Client: The target is a phage tail protein from Clostridium tetani.

Target sequence: MVFSNIQGIGEIYKIHGCVTSPDSIVINEGTFQSEPVIKVYGSGDIKLKINDDEVTIKKVDGYVTIDSVLKDCYKDDALKNDDMIGEFPIFKVGENAMSFSENVSKIEVSVNEVWI

Starting nanobody, numbered sequentially: QVQLVESGGGVVQTGDSLMLSCTVSGHTSSIGEMGWFRQTPRKQREFVAAISVRFPLLIYGNSVKGRFTVSRDNAKNMVYLRMNSLKPEDTAVYFCAVRDGSGSLSTDESDVDYWGQGTQVTVSS

This is the structural model for those sequences.
């Protein structure tokens, strides 16, 4: 038996992917909701929609990271939480519809799958 | 180098369900994307669905969203297409399609590296 995840919350499996189409579906294959880390590439006021929930990040210059584990929105060393409108994203178990605004060229997603 | 074999096609009625399978064999280690296209005699080949081998990502074509489901079994190098609520407009030859790469997805047929021979699906009214 492996005890690498003895935190009382089960096993966390990090799966990283690149999403380039705004019609993509991200699958959380875990058994519990996921708190992803999402890096959005774009400039201006970007919008990211996951299922029915929309997040807007204002004044993005090239990229921004949305860390739902730490509840931090940032580029490099600069926090951008004050530019964020909406809640930090989650992925429900199963299929999650994703879209993003035209000023976004791609998204890098870490699906932090939780297995309880 | 890579061989694709489709199965599961046939003749069904409007409203029926059908599942297509594709077995991918040969030098499969570089494959990042598996999916499905379809073609009728009078139309261009149309994107149906794709799934990433490497990441939990999928895409559906607009005409099949909500009715079709793509899935995979990486251990068996297989991709599936479950087709529900079939319509006469779904009548086509369905092609398994595979692309080498990192697992990001494309809907463009020109990006496909390997094609199957196709399997006929016919939906009667």
């Amino acid at each position: 038996m492996v005890f690498s995840n003895i935190q009382g919350i089960g096993e966390i499996y990090k799966i990283h992917g690149c999403v380039t189409s705004p019609d993509s579906i991200v699958i959380n294959e875990g058994t519990f909701q996921s708190e992803p880390v999402i890096k959005v590439y774009g400039s201006g006021d970007i919008k990211l929609k996951i299922n029915d929930d929309e997040v807007t990040i204002k004044k993005v210059d090239g990229y921004v990271t949305i860390d739902s584990v730490l509840k931090d929105c940032y580029k490099d060393d600069a926090l951008k939480n004050d530019d964020m409108i909406g809640e930090f994203p989650i992925f429900k178990v199963g299929e999650n519809a994703m879209s993003f605004s035209e000023n976004v060229s791609k998204i890098e997603v870490s699906v932090n799958e939780v297995w309880i | 180098q890579v061989q694709l074999v489709e199965s599961g096609g046939g003749v069904v009625q409007t409203g029926d369900s059908l599942m297509l399978s594709c077995t991918v064999s040969g030098h499969t280690s570089s494959i990042g994307e598996m999916g499905w296209f379809r073609q009728t005699p009078r139309k261009q080949r149309e994107f149906v669905a794709a799934i990433s081998v490497r990441f939990p990502l999928l895409i559906y074509g607009n005409s099949v969203k909500g009715r079709f489901t793509v899935s995979r079994d990486n251990a068996k190098n297989m991709v599936y297409l479950r087709m529900n609520s079939l319509k006469p407009e779904d009548t086509a030859v369905y092609f398994c399609a595979v692309r080498d790469g990192s697992g990001s997805l494309s809907t463009d047929e020109s990006d496909v590296d390997y094609w199957g021979q196709g399997t006929q699906v016919t939906v009667s009214s």

Consultant: All structures and binding effects here are computed predictions, not laboratory measurements.

Client: Would the binder mutations Glu33Gln and Ser104Asp be worth keeping?

Consultant: Yes, predicted binding improves. In CDR3, Ser104 only grazes the target's Cys18, whereas Asp104 rests against its Thr20 and hydrogen-bonds to it. Position 33, in CDR1, makes no lasting contact either way. The new bond may explain the gain, but neither mutation is tested alone. Both enter the parent, the best design so far.

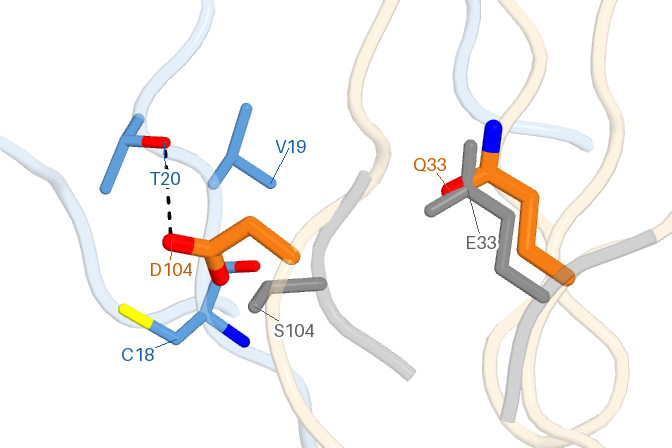
Ser104Asp and Glu33Gln with target Cys18, Val19 and Thr20; old side chains are gray, new ones orange and target residues blue. Only one of the repeated predictions is pictured each time, with dashes for its possible hydrogen bonds; the discussion ignores those that don't recur across predictions.

Client: What would you expect from Leu58Gln?

Consultant: Much weaker binding, with no reliable pose predicted. Leu58, in CDR2, makes a backbone hydrogen bond with the target's Ile25 and nestles against Ile25 and Ile27. Glutamine could offer the same backbone, so the likely problem is a polar amide on that greasy strand.

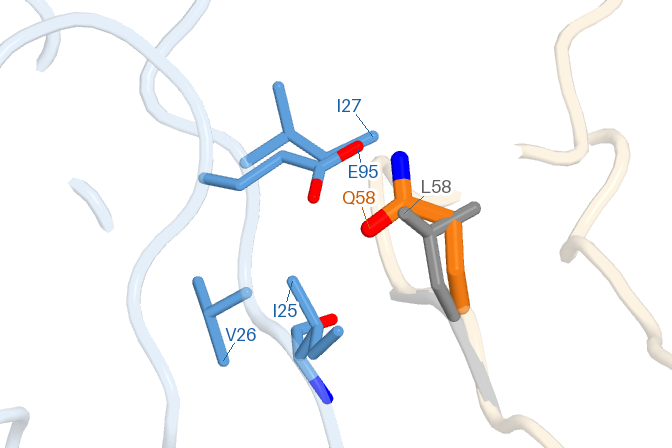
Leu58Gln, overlaid on the parent's pose, with target Ile25, Val26 and Ile27.

Client: Does Leu105Asp hold the target more firmly than the parent does?

Consultant: Yes, far more firmly, by prediction. Leu105, in CDR3, has no stable contact. Asp105 lies against the target's Val19 and Thr20 and hydrogen-bonds to both backbone and side chains of Thr20 and Ser21. A carboxylate suits this loop's amides and hydroxyls, which apparently outweighs losses elsewhere, including Asp104's hydrogen bond. The binder's Phe55 also gains contact with target Val26. This becomes the parent.

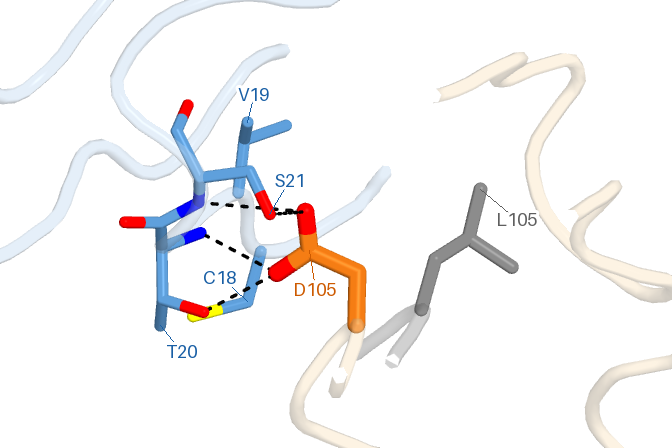
Leu105Asp with target Val19, Thr20 and Ser21.

Client: Is Phe55Leu with Asp105Leu worth adopting?

Consultant: No, predicted binding declines sharply. Phe55, in CDR2, covers the target's Ile15, His16, Gly17, Val19, Val26, Val109 and Val111; leucine merely brushes His16 and Gly17. Restoring Leu105 also forfeits the hydrogen bonds to the target loop. Both losses probably matter.

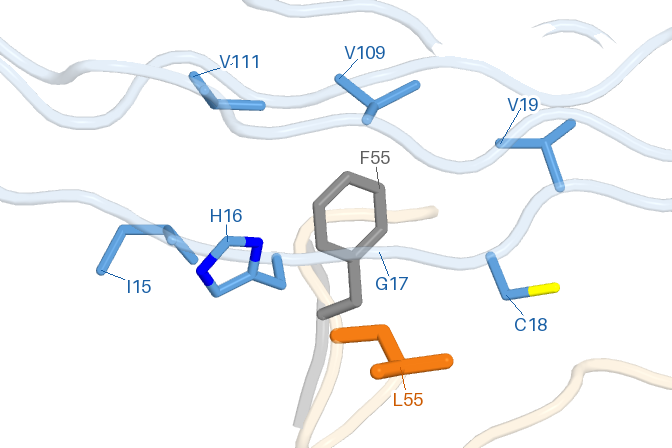
Phe55Leu with target Ile15, His16, Gly17, Val19, Val109 and Val111.

Client: What should I expect from Gly103Phe?

Consultant: Weaker binding, likely. Neither residue makes lasting target contact from this CDR3 position, but the binder's Asp105 loses a hydrogen bond to target Ser21. The bulky ring may disturb the loop that positions it.

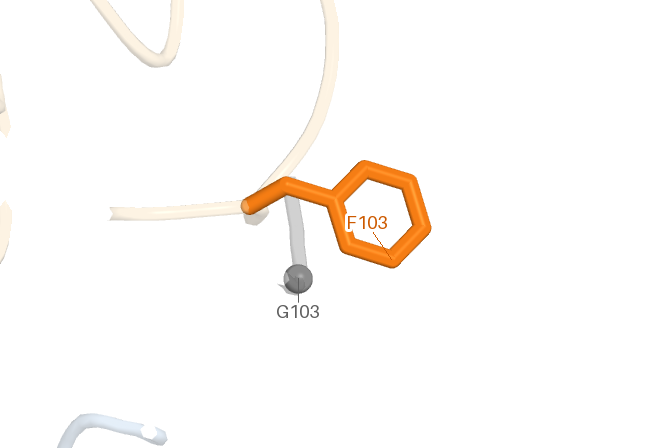
Gly103Phe, with no target residue close enough to draw.

Client: Does Gly103Glu give a firmer hold?

Consultant: No, the modelled hold is weaker. Glutamate just reaches the target's Cys18, while the binder's Phe55 loses contact with target Val26. Since two very different side chains both do worse, CDR3 may need glycine's backbone freedom here.

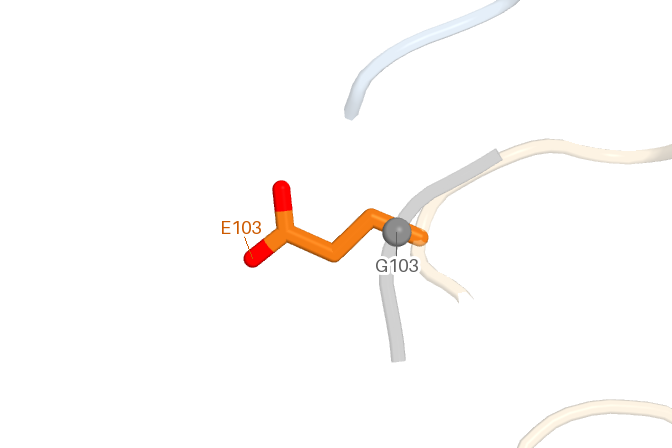
Gly103Glu, with no target residue near enough to show.

Client: Would Phe55Trp with Pro56Ser be worth keeping?

Consultant: No, predicted binding falls steeply, and the binder finds no dependable placement. In the parent, CDR2's Pro56 sits against the target's Ile27 and shares a backbone hydrogen bond with it. Serine may loosen that arrangement, or tryptophan may be too large for Phe55's site; this step cannot separate them.

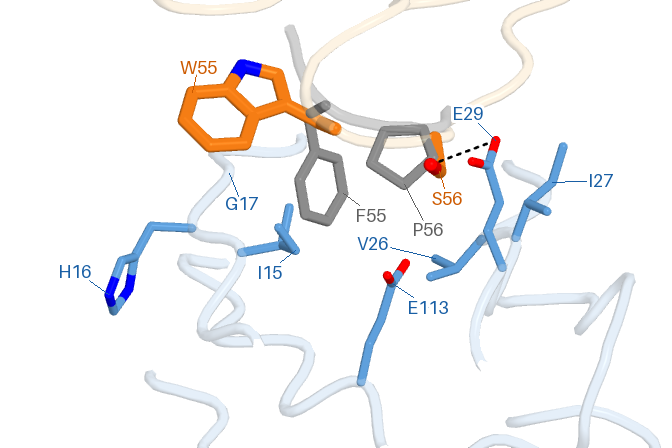
Phe55Trp and Pro56Ser with target Ile15, His16, Gly17, Val26 and Ile27.

Client: What would you expect from Pro56Gly with Asp105Phe?

Consultant: Much weaker binding, probably, and no trustworthy pose. Glycine removes the rigid ring that meets the target's Ile27, and phenylalanine cannot reproduce aspartate's hydrogen bonds to target Thr20 and Ser21. Either could be responsible.

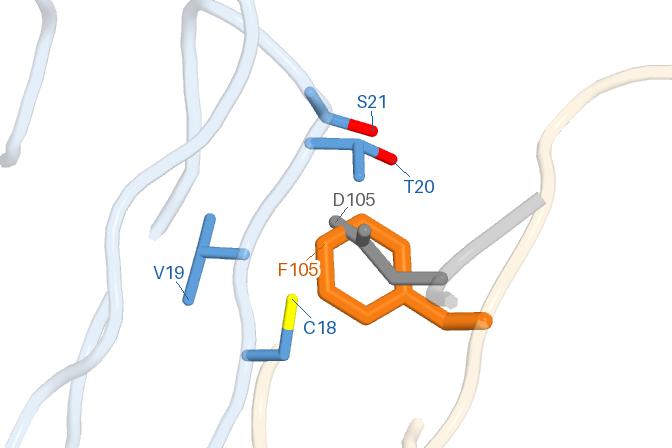
Asp105Phe, overlaid on the parent's pose, with target Val19, Thr20 and Ser21.

Client: Does Phe55Leu alone bind more firmly than the parent?

Consultant: No, it is predicted to bind far less firmly. Of Phe55's broad footprint on the target, leucine retains only Gly17, and a new contact between binder Pro56 and target Glu29 does not compensate. Being hydrophobic seems insufficient; the site appears to need the flat ring's reach.

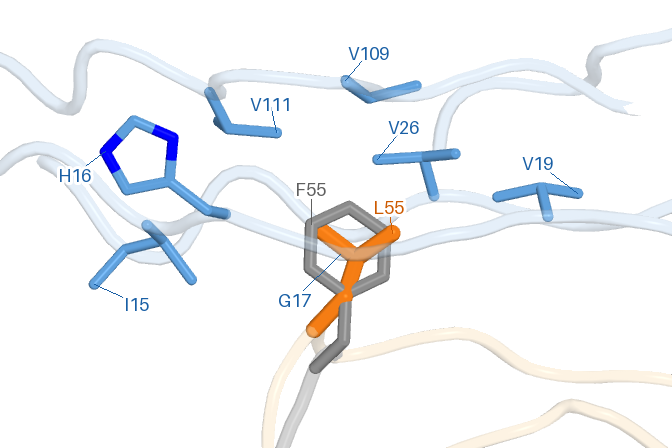
Phe55Leu with target Gly17, Val19, Val26, Val109 and Val111.

Client: And is Asp105Phe worth adopting on its own?

Consultant: No, computed binding drops heavily, and the pose becomes uncertain. This mutation is therefore damaging even with Pro56 intact, presumably because it puts a bulky nonpolar ring where the target's Thr20 and Ser21 offer hydrogen bonds.

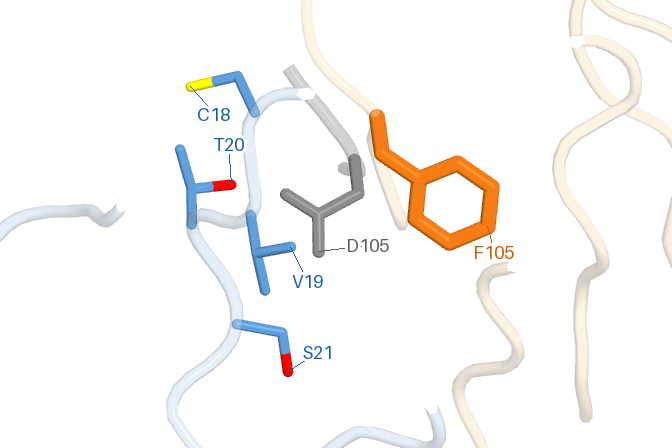
Asp105Phe with target Cys18, Val19, Thr20 and Ser21.

Client: What would you expect from Leu57Ile with Asp104Thr?

Consultant: Expect much weaker binding. Leu57, in CDR2, touches the target's Val19, Ser24 and Val26; isoleucine, which branches nearer the backbone, misses Val26. Thr104 gives up aspartate's contact with target Thr20. The binder's Phe55 also loses Val26, and its Asp105 loses a hydrogen bond to Ser21. Both loops seem to sit less well, though neither mutation can be singled out.

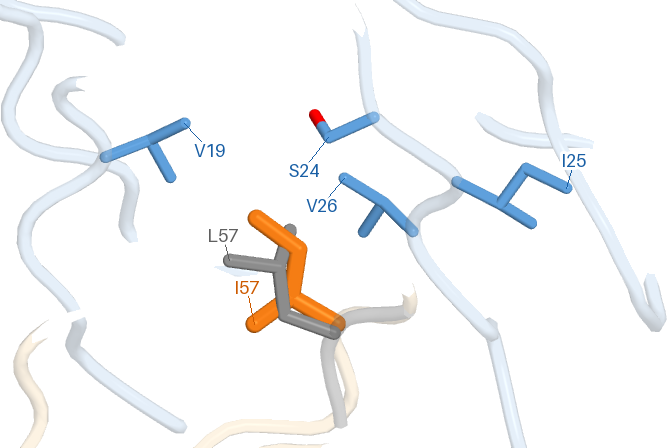
Leu57Ile with target Val19, Ser24, Ile25 and Val26.

Client: Does Pro56Asp with Asp105Gln grip more firmly?

Consultant: No, far less firmly in the prediction, which settles on no clear pose. Asp56 puts a charge where proline meets the target's nonpolar Ile27, while Gln105 offers the target loop a longer, neutral side chain. Either might be the cause.

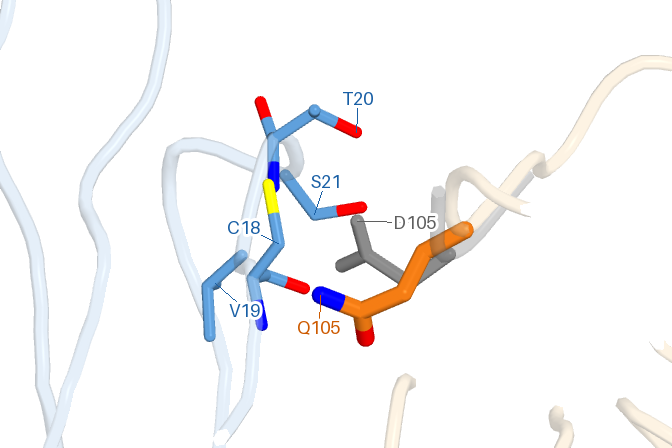
Asp105Gln, overlaid on the parent's pose, with target Val19, Thr20 and Ser21.

Client: Would Phe55His with Leu57Ser be worth keeping?

Consultant: No, predicted binding declines greatly, with no credible docking. Both original residues touch the target's Val19 and Val26. Smaller, more polar replacements probably cover these valines poorly, although their separate effects are unknown.

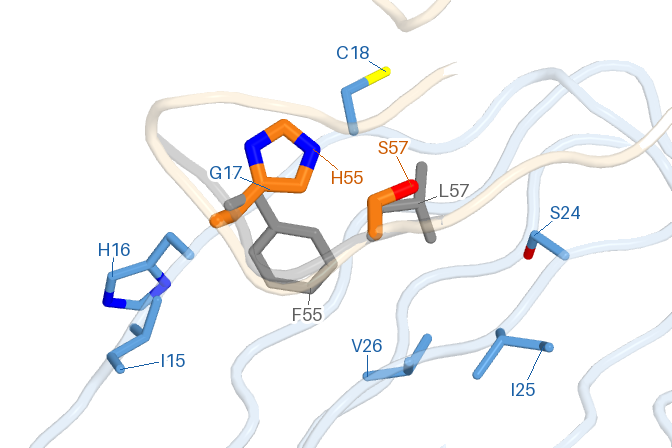
Phe55His and Leu57Ser, overlaid on the parent's pose, with target His16, Gly17, Ser24 and Val26.

Client: What would you expect from Asp105Glu?

Consultant: Weaker binding, likely. Glutamate keeps aspartate's contacts with the target's Val19, Thr20 and Ser21, and even adds a hydrogen bond from its own backbone to Thr20. The contacts don't explain the decline; perhaps the longer side chain gives up more freedom on binding.

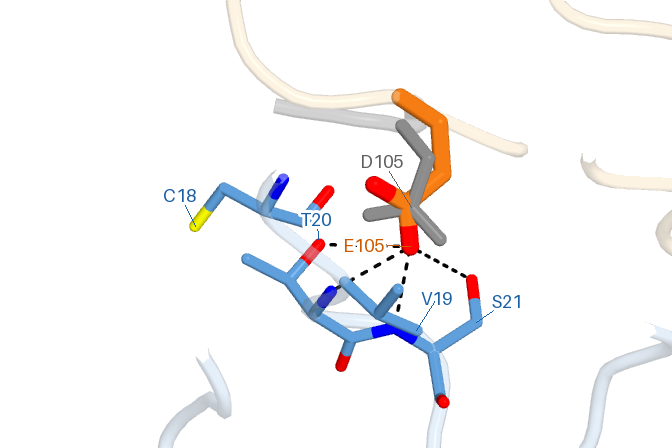
Asp105Glu with target Val19, Thr20 and Ser21.

Client: Does Phe55Tyr leave the target more firmly bound?

Consultant: No, much less firmly by prediction, and no convincing pose emerges. Tyrosine adds only a hydroxyl, which suggests that the site around the target's Ile15, Val109 and Val111 lacks either room or a polar partner for it.

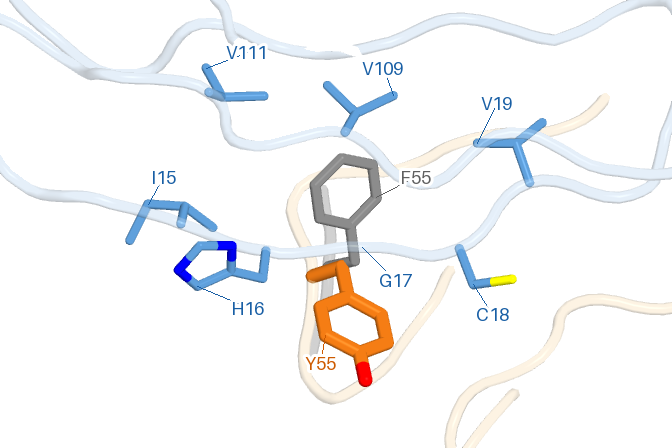
Phe55Tyr with target Ile15, Gly17, Val19, Val109 and Val111.

Client: Is Phe55Met with Leu57Ile worth adopting?

Consultant: No, modelled binding worsens sharply, and the placement is unreliable. Flexible methionine may not reproduce the ring's wide contact with the target's strands. Ile57 could contribute too, as it is never tested alone.

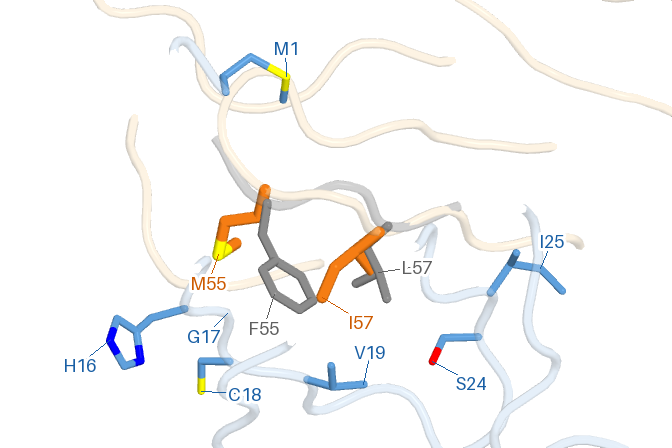
Phe55Met and Leu57Ile with target His16, Gly17, Val19 and Ser24.

Client: What would you expect from Asp104Glu?

Consultant: Stronger binding, probably. Asp104 touches only the target's Thr20. Glutamate keeps that contact, adds Cys18 and forms a salt bridge with the target's Lys106. One extra methylene apparently brings the charge within reach of the lysine. This becomes the parent.

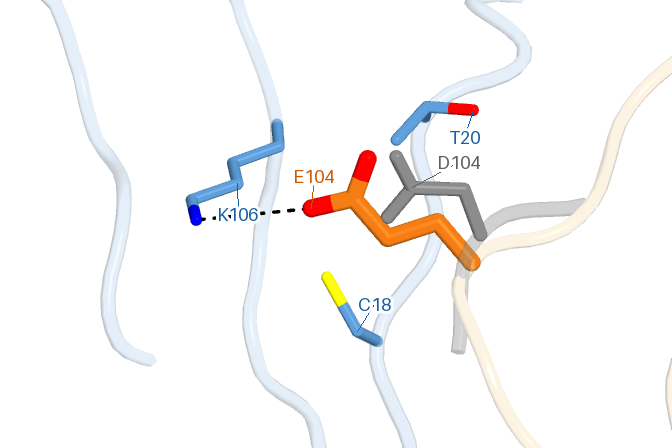
Asp104Glu with target Cys18, Thr20 and Lys106.

Client: Does Asp105Ser hold more firmly than this parent?

Consultant: No, the predicted hold is far weaker. Serine keeps backbone-mediated hydrogen bonds with the target's Thr20, but loses those to that residue's side chain and to Ser21, along with the Val19 contact. The binder's Phe55 loses Val19 too. A short hydroxyl seems unable to span the loop as a carboxylate does.

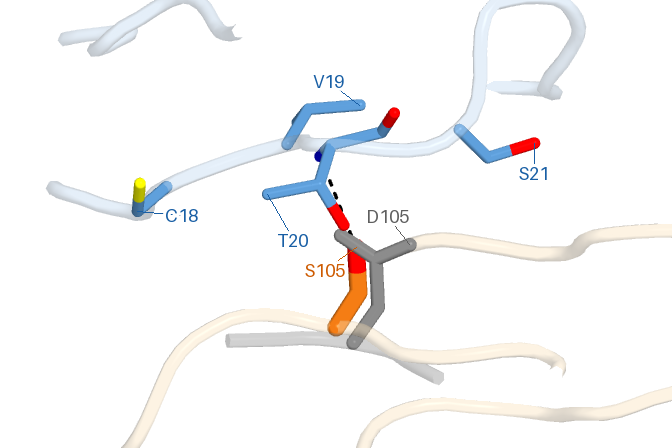
Asp105Ser with target Val19, Thr20 and Ser21.

Client: Which design comes out best overall?

Consultant: The one carrying Glu33Gln, Ser104Glu and Leu105Asp. It is predicted to bind far better than the start, and its interface is modelled with confidence.

Final sequence: QVQLVESGGGVVQTGDSLMLSCTVSGHTSSIGQMGWFRQTPRKQREFVAAISVRFPLLIYGNSVKGRFTVSRDNAKNMVYLRMNSLKPEDTAVYFCAVRDGSGEDSTDESDVDYWGQGTQVTVSS

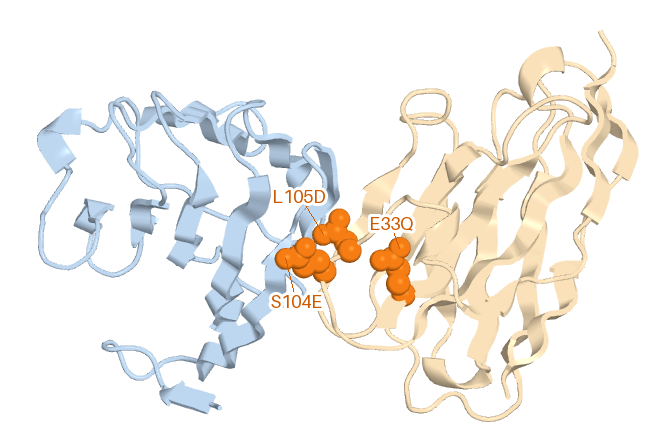
The whole final complex, with the target pale blue, the binder pale orange and side chains that differ from the start as orange spheres.

Client: What does this target want from a binder?

Consultant: The predictions favor a hydrophobic CDR2 along the target's strands and an acidic CDR3 at its Thr20–Ser21 loop.

In CDR2, they favor phenylalanine at 55, spread over a largely nonpolar patch, and leucine at 58, against target Ile25 and Ile27. Pro56 and Leu58 supply backbone hydrogen bonds to that strand. Pro56 and Leu57 look worth retaining, though they are only changed alongside other residues. The binder's framework adds Tyr60 against target Ile25 and a salt bridge from Lys65 to target Asp23, neither tested by mutation.

In CDR3, they favor aspartate at 105 for the loop's hydrogen bonds, glutamate at 104 to reach target Lys106, and glycine at 103. Gln33 is carried along without evidence of its own benefit.

The predictions argue against polar side chains in the hydrophobic patch, bulk at 103, and nonpolar or shorter residues at 105. Even close substitutes call for caution: tyrosine at 55 and glutamate at 105 both weaken predicted binding.